# A helical minibinder against a probable chorismate pyruvate-lyase

The surface covered by this minibinder lay across strands and helices of a probable chorismate pyruvate-lyase from Rheinheimera. It combined a largely nonpolar helical patch with a more polar region bearing exposed aspartates. All structures and outcomes described here were computed, and none was checked by experiment.

Target sequence: MIDVDMAPIWQANWSEHKPEGITPIWLDWLLEAGSLTARLQRTGRAFSLHLVRQQDIELPAFLQQRWQTRHGLLREVVLLLDQQPCIYAQSFLPDHTVLALQPLAMLGAVPLGHYIFTQPELSRSTIEIAEFAEGLQLPGLGVLPQLWGRRSYFTLSQHELLVQELYLPALTEFI

Starting binder sequence: MKISEEQRRIVKLLLSIAKAGPTYGFAVRVLKAMGNDEAFYEAIVEAFRENGFDPEKFKRLVAES

The two are predicted to dock like this:
């Protein structure tokens, strides 16, 4: 019997380079330079968001090193088209970003992209892509096949956050 | 008991975080970072009480920090 625990942090070999074996259409979606939420909405399908959790956490070691702070806020959401889960997203906000950019912590069921992509001082790091072997488990989604994920750091007014997104199998029906 | 406009905005933030998941640790860290202002402390306690959260747990964590 395997004891299945949900990992709060996805371990992956993140890279700025194009992965091998990826189709052009998947790559185009992973490298979306604008709001992924807006792109999902442009499909014309019924868009919805499920807030999985938002909680105070001790940040993973690489973020503690990057931000020189121990704690932050974790926000996890699922973005759905026609009630099918398409994106599982994690946002990490260090304490100083939560305090400086308070609307980000008060979003509830409002998509992050609706707020951040309207901000004139937004900048974004190079998008990194990772391949996740089959067997990853996510809340309410069971055991998943091989997935693609992306991450990038967003900066607003000199305050940074990390967004990591897993592209779920149902998205293939809408690409 | 008078608190600044910024402190009032932060109280709303703390309530929003608590509604999404009970995390009093962030509230303790924020209070400490803002100088352990007594009026601000009391405003947080009152806000948690008025909104059905656990102000006694928050107080306990403050005392332990």
């Amino acid at each position: 019997m395997i004891d299945v625990d949900m990992a709060p942090i996805w371990q992956a070999n993140w890279s700025e380079h194009k992965p091998e074996g990826i189709t052009p259409i998947w790559l185009d979606w992973l490298l979306e330079a604008g709001s992924l939420t807006a792109r999902l909405q442009r499909t014309g399908r019924a868009f919805s968001l499920h807030l999985v959790r938002q909680q105070d956490i001790e940040l993973p070691a690489f973020l503690q090193q990057r931000w020189q702070t121990r704690h932050g806020l974790l926000r996890e959401v699922v973005l759905l088209l026609d009630q099918q889960p398409c994106i599982y997203a994690q946002s990490f906000l260090p304490d100083h970003t939560v305090l400086a950019l308070q609307p980000l912590a008060m979003l509830g069921a409002v998509p992050l992209g609706h707020y951040i992509f309207t901000q004139p001082e937004l900048s974004r790091s190079t998008i990194e892509i990772a391949e996740f072997a089959e067997g990853l488990q996510l809340p309410g989604l069971g055991v998943l096949p091989q997935l693609w994920g992306r991450r990038s750091y967003f900066t607003l007014s000199q305050h940074e956050l990390l967004v990591q997104e897993l592209y779920l199998p149902a998205l293939t029906e809408f690409i | 008991m008078k608190i600044s406009e910024e402190q009032r905005r932060i109280v709303k933030l703390l309530l929003s975080i608590a509604k999404a998941g009970p995390t009093y640790g962030f509230a303790v860290r924020v209070l400490k970072a803002m100088g352990n202002d007594e009026a601000f402390y009391e405003a947080i306690v009152e806000a948690f009480r008025e909104n059905g959260f656990d102000p006694e747990k928050f107080k306990r964590l403050v005392a332990e920090s």

From the binder's first helix, Leu13, Ser16 and Ile17 met the target's surface around Ala105 and Met106, while Ala20 rested on Gln54. From its second helix, Phe26 and Val30 lay against target Leu99, and Arg29 paired with target Asp56 and Asp95. Each design was made from, and compared with, the best one so far, called the baseline.

## Arg29Tyr

For the Arg29Tyr variant, the interface was predicted to bind far worse. Arginine, on the second helix, had formed salt bridges with target Asp56 and Asp95 and leaned on His71. With tyrosine, the binder could not be placed with confidence. A neutral ring was presumably a poor substitute for a cation between carboxylates.

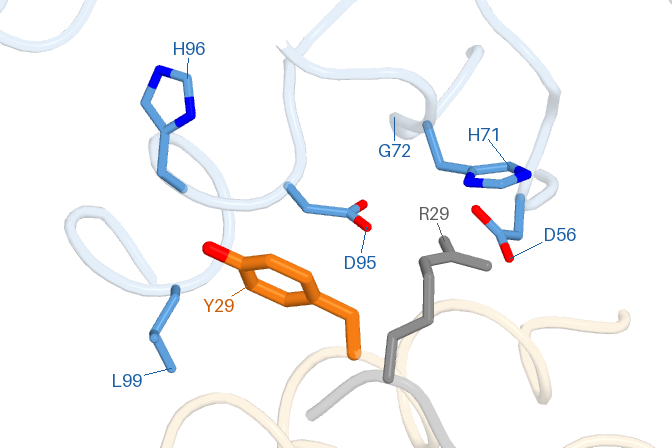
Arg29Tyr near target Asp56, His71 and Asp95, with the old side chain gray, the new one orange and target residues blue. Here and below, any dashes link polar atoms that lie close in one sampled model; the description keeps to bonds found in a majority of the models.

## Ser16Tyr

The consequences of Ser16Tyr were minimal: predicted binding held. Serine, on the first helix, had touched target Met106. Tyrosine also reached Ala105 and hydrogen-bonded to the backbone of Met106 and Gly108, while binder Ile10 picked up target Leu99. These extra contacts brought no clear benefit, and serine stayed.

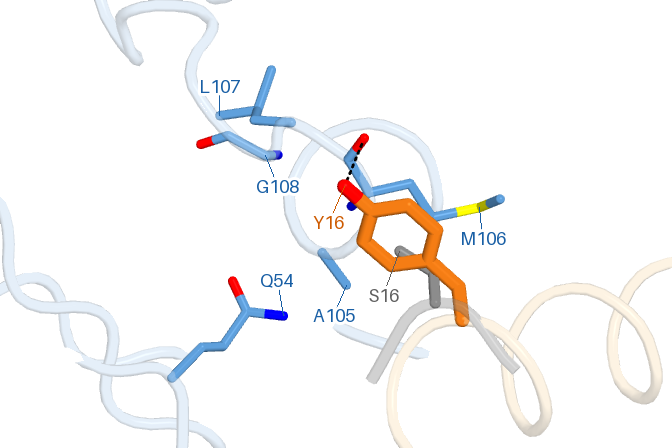
Ser16Tyr beside target Ala105, Met106 and Gly108.

## Arg29Asn

When Arg29Asn was made, modelled recognition of the target deteriorated sharply. No reliable arrangement of the complex emerged. Asparagine can form hydrogen bonds, but it is short and uncharged, and probably could not replace arginine's links to target Asp56 and Asp95.

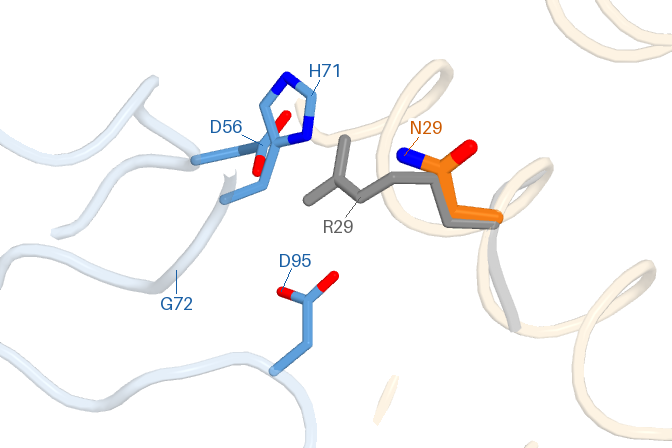
Arg29Asn laid onto the earlier pose, near target Asp56, His71 and Asp95.

## Leu13Lys

The Leu13Lys variant was expected to bind worse. Leucine, on the first helix, had nestled among target Val98, Gln102, Ala105 and Met106. Lysine kept only Gln102 of these, turning instead to Leu99 and hydrogen-bonding to its backbone. Binder Ile17 gained target Gln102, but Ala20 lost Gln54 and Phe26 lost Asp56. A charged tip apparently suited this greasy patch poorly, and leucine was retained.

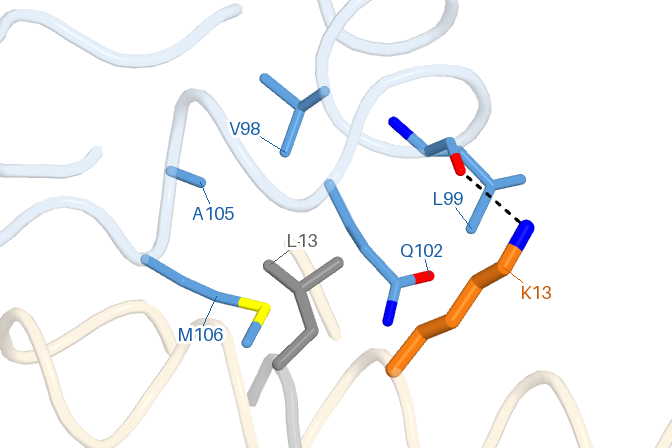
Lys13 replacing leucine among target Val98, Leu99, Gln102, Ala105 and Met106.

## Lys12Glu

With Lys12Glu, computed binding stayed about level. Lysine, on the first helix, had only grazed target Met106, and glutamate made no lasting contact. So peripheral a position seemed indifferent to charge reversal, and the swap was not adopted.

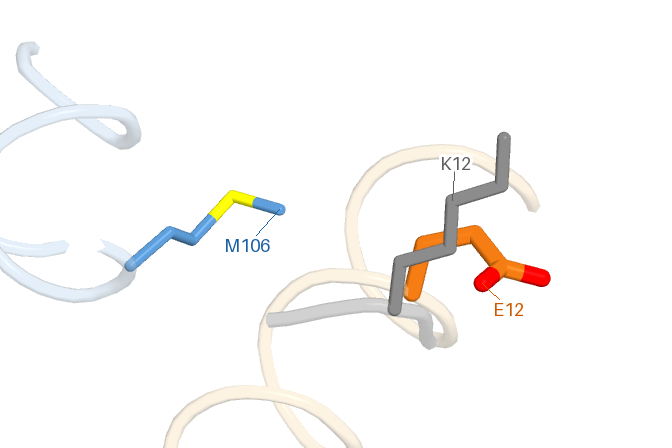
Lys12Glu near target Met106.

## Arg29Lys

Once Arg29Lys was introduced, predicted recognition fell steeply, and the binder's placement became uncertain. Lysine preserves the positive charge, so charge alone appeared insufficient. Arginine's longer reach and flat guanidinium group, which donates hydrogen bonds in several directions, may have been needed to engage target Asp56 and Asp95 together.

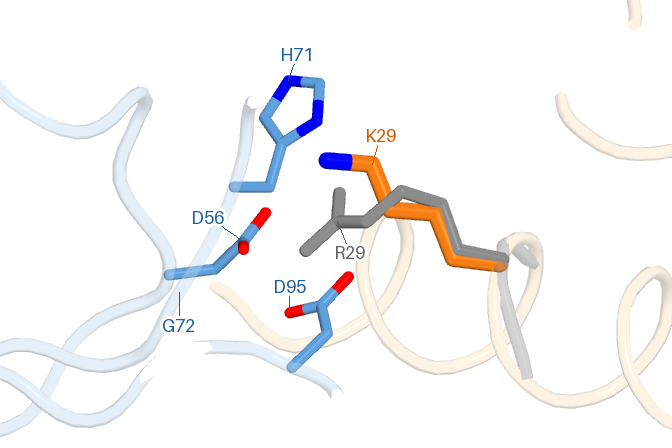
Arg29Lys superimposed on the earlier pose, with target Asp56, His71 and Asp95.

## Phe26Tyr

For the Phe26Tyr variant, the modelled interface was far weaker. Phenylalanine, on the second helix, had sat against target Asp56, Asp95, Val98 and Leu99, whereas tyrosine gave no dependable complex. The rings differ only by a hydroxyl, which perhaps lacked room or was costly to bury. The starting sequence remained the baseline.

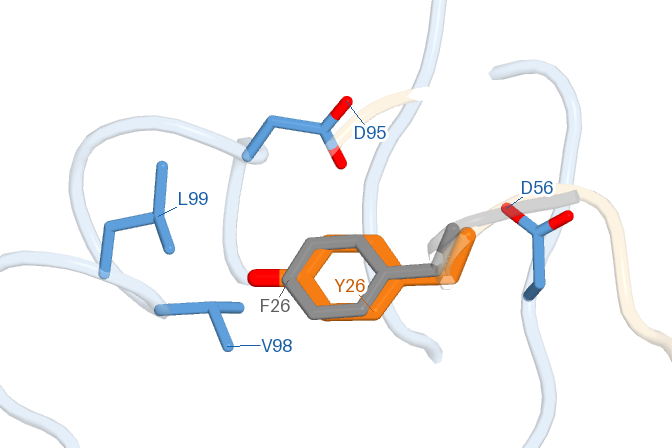
Phe26Tyr among target Asp56, Asp95, Val98 and Leu99.

## Ala20Leu

Ala20Leu improved predicted binding. Alanine, at the end of the first helix, had reached only target Gln54. Leucine kept that contact and extended to Met106 and Gly108, probably filling space that a methyl group had left open. This design became the baseline.

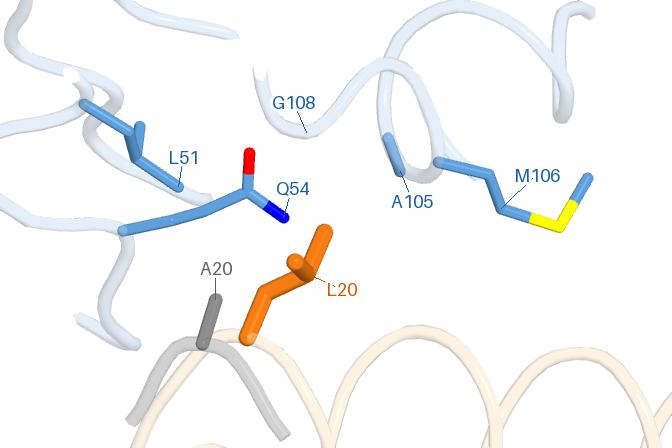
Ala20Leu with target Leu51, Gln54, Met106 and Gly108.

## Ala18Leu and Ala33Lys

When Ala18Leu and Ala33Lys were made together, computed recognition improved. Neither alanine had maintained contact with the target, and Leu18, on the first helix, did not either. Lys33, on the second, lay against target Leu99, plausibly through its hydrocarbon stem. Leucine might also have steadied the binder's fold, so neither swap could claim the gain alone. Both were carried forward.

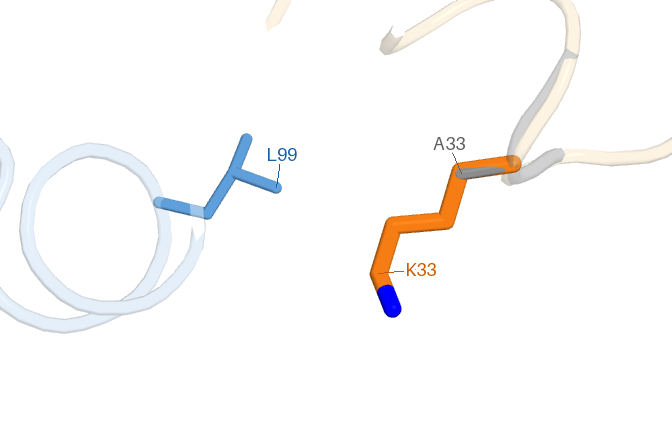
Ala33Lys beside target Leu99.

## Phe26Asn and Arg29Lys

The variant combining Phe26Asn and Arg29Lys was predicted to bind far worse, with no trustworthy binding mode. It gave up both the ring against target Asp95, Val98 and Leu99 and the arginine that joined the aspartates. Arg29Lys had already been damaging alone, so the separate cost of Asn26 remained unknown.

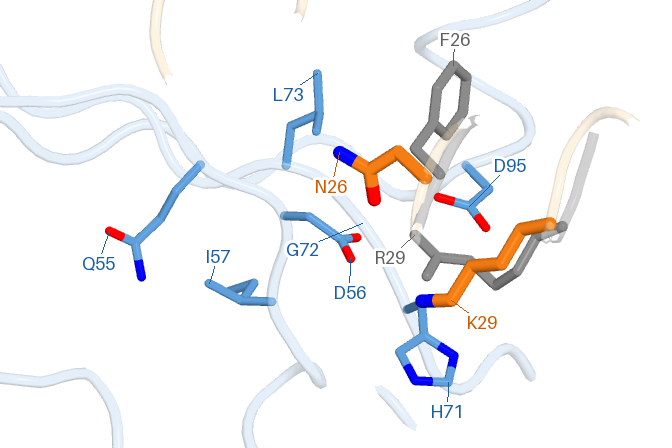
Phe26Asn and Arg29Lys laid onto the earlier pose, near target Asp56, His71, Leu73 and Asp95.

## Gly21Asp

The consequence of Gly21Asp was stronger modelled binding. Glycine, in the loop between the first two helices, had merely brushed target Gln54. Aspartate rested on Gln55 and hydrogen-bonded to the backbone of Asp56, which likely secured the loop against that strand. Binder Leu13 regained target Val98, while Leu20 lost Gly108 and both Pro22 and Thr23 lost Gln55. This design became the new baseline.

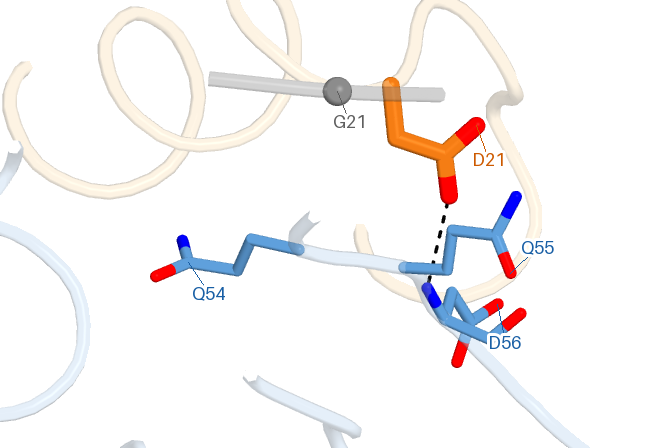
Gly21Asp alongside target Gln54, Gln55 and Asp56.

## Arg29Gln

With Arg29Gln in place, expected recognition deteriorated severely, and the binder found no convincing position. Glutamine reaches farther than asparagine but likewise cannot form salt bridges with target Asp56 and Asp95. The gains made elsewhere evidently did not compensate.

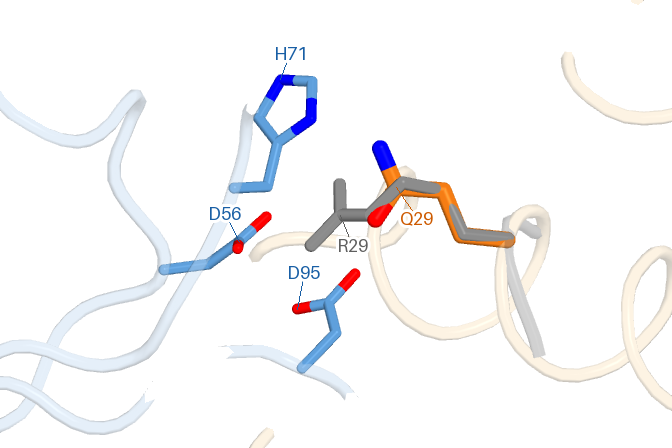
Arg29Gln superimposed on the earlier pose, near target Asp56, His71 and Asp95.

## Leu13Phe and Arg29Ala

For the variant with Leu13Phe and Arg29Ala, predicted binding was far poorer, and the complex could not be modelled reliably. Phenylalanine replaced the leucine that met target Val98, Gln102 and Met106, while alanine removed the salt bridges. Losing arginine could have explained the whole decline, leaving open whether position 13 accepted a ring.

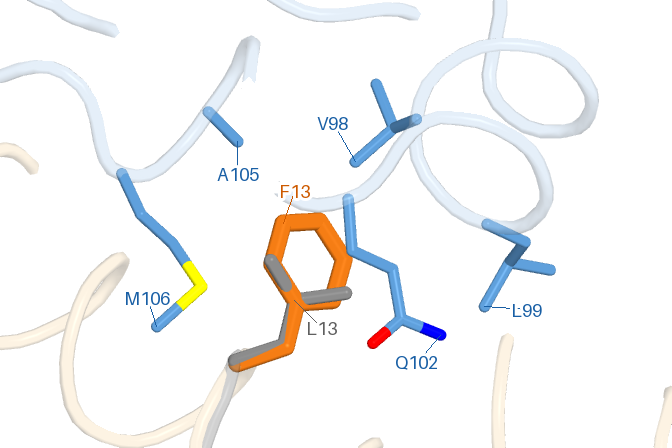
Leu13Phe laid onto the earlier pose, with target Val98, Gln102, Ala105 and Met106.

## Lys12Glu on the later baseline

Lys12Glu again left computed binding essentially unchanged. This time both lysine and glutamate skimmed target Met106, consistent with a position on the rim of the interface. Lysine was kept.

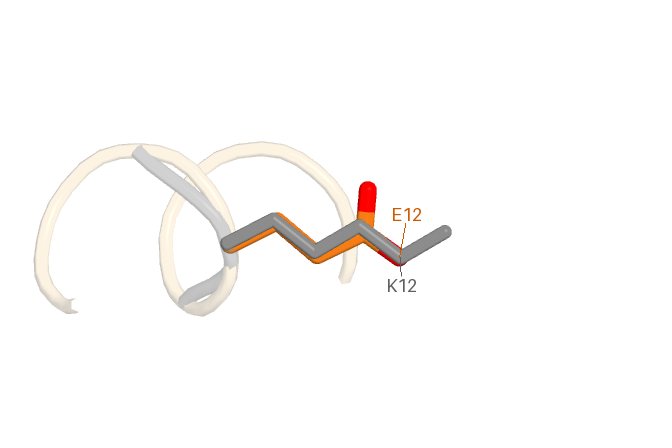
Lys12Glu, with no target residue close enough to be drawn.

## Arg29Ile

When Arg29Ile was made, predicted recognition dropped heavily, and no credible placement remained. A branched hydrocarbon offered nothing to the carboxylates of target Asp56 and Asp95, suggesting that nonpolar bulk could not stand in for the salt bridges.

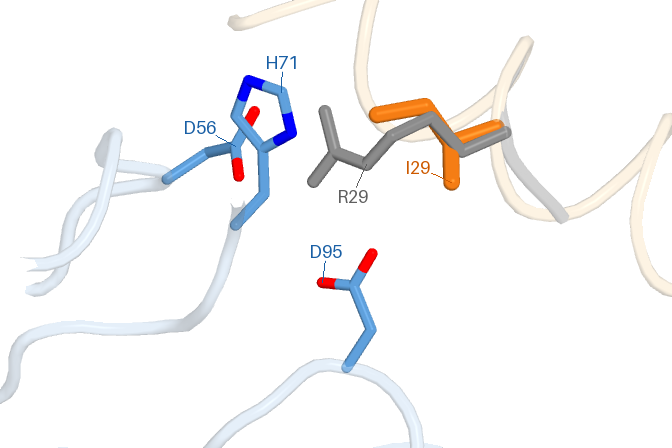
Arg29Ile superimposed on the earlier pose, near target Asp56, His71 and Asp95.

## Val30Thr

The Val30Thr variant was expected to bind about as well as the baseline. Valine, on the second helix, had pressed against target Leu99, which the similarly shaped but more polar threonine touched only lightly. That contact seemed to contribute little, and valine stayed.

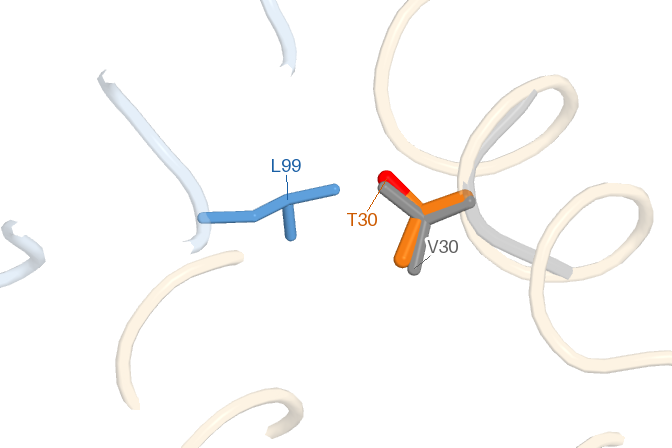
Val30Thr beside target Leu99.

## Glu6Arg and Leu13Met

With Glu6Arg and Leu13Met together, modelled binding held. On the first helix, Arg6 grazed target Leu99, where glutamate had made no sustained contact. Met13 preserved leucine's contacts with target Val98, Gln102 and Met106 and added Ala105, although binder Phe26 lost Leu99. Flexible, nonpolar methionine seemed acceptable, though offsetting effects could not be excluded. Neither swap was kept.

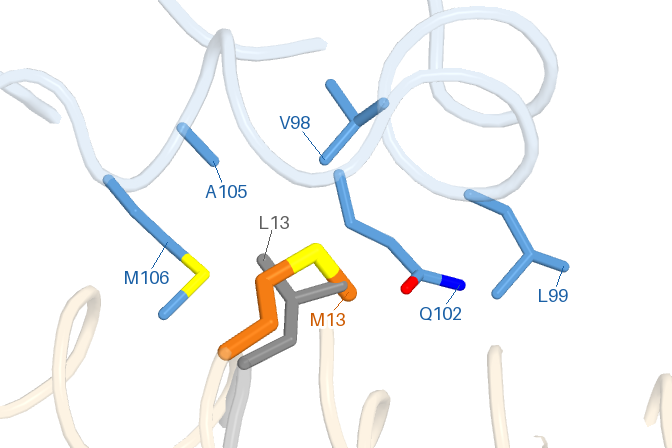
Leu13Met among target Val98, Gln102, Ala105 and Met106.

## The resulting design

The best design carried Ala18Leu, Ala20Leu, Gly21Asp and Ala33Lys. It was predicted to bind far better than the starting sequence, with a confidently modelled interface in which binder Leu20 had settled against target Leu51 and Gln54.

Final binder sequence: MKISEEQRRIVKLLLSILKLDPTYGFAVRVLKKMGNDEAFYEAIVEAFRENGFDPEKFKRLVAES

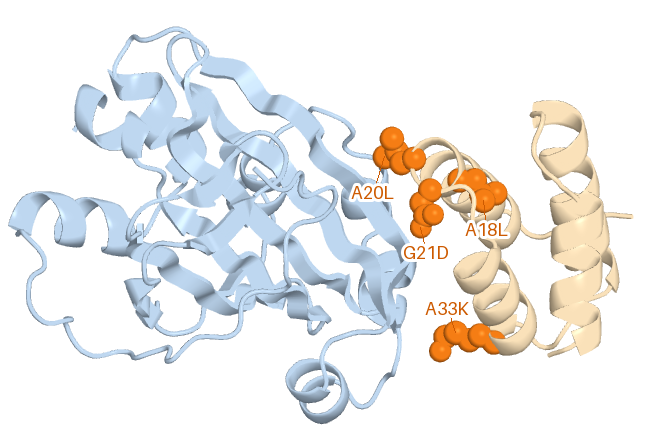
The final complex, with the target pale blue, the binder pale orange and the side chains that differ from the start as orange spheres.

## What the target asks of a binder

Above all, the predictions favored arginine at binder position 29, spanning target Asp56 and Asp95; every replacement tried, even lysine, was strongly disfavored. They also favored phenylalanine at 26, without an added hydroxyl, against target Val98 and Leu99. Position 13 called for a nonpolar chain facing target Val98 and Met106, such as leucine or perhaps methionine, with lysine to be avoided.

Around this core, the predictions favored leucine over alanine at binder position 20 and an aspartate at 21 that reached the backbone of target Asp56. Leu18 and Lys33 were supported only as a pair. Binder positions 12, 16 and 30 tolerated the swaps tried, and Tyr16 showed that more contacts need not mean stronger predicted binding.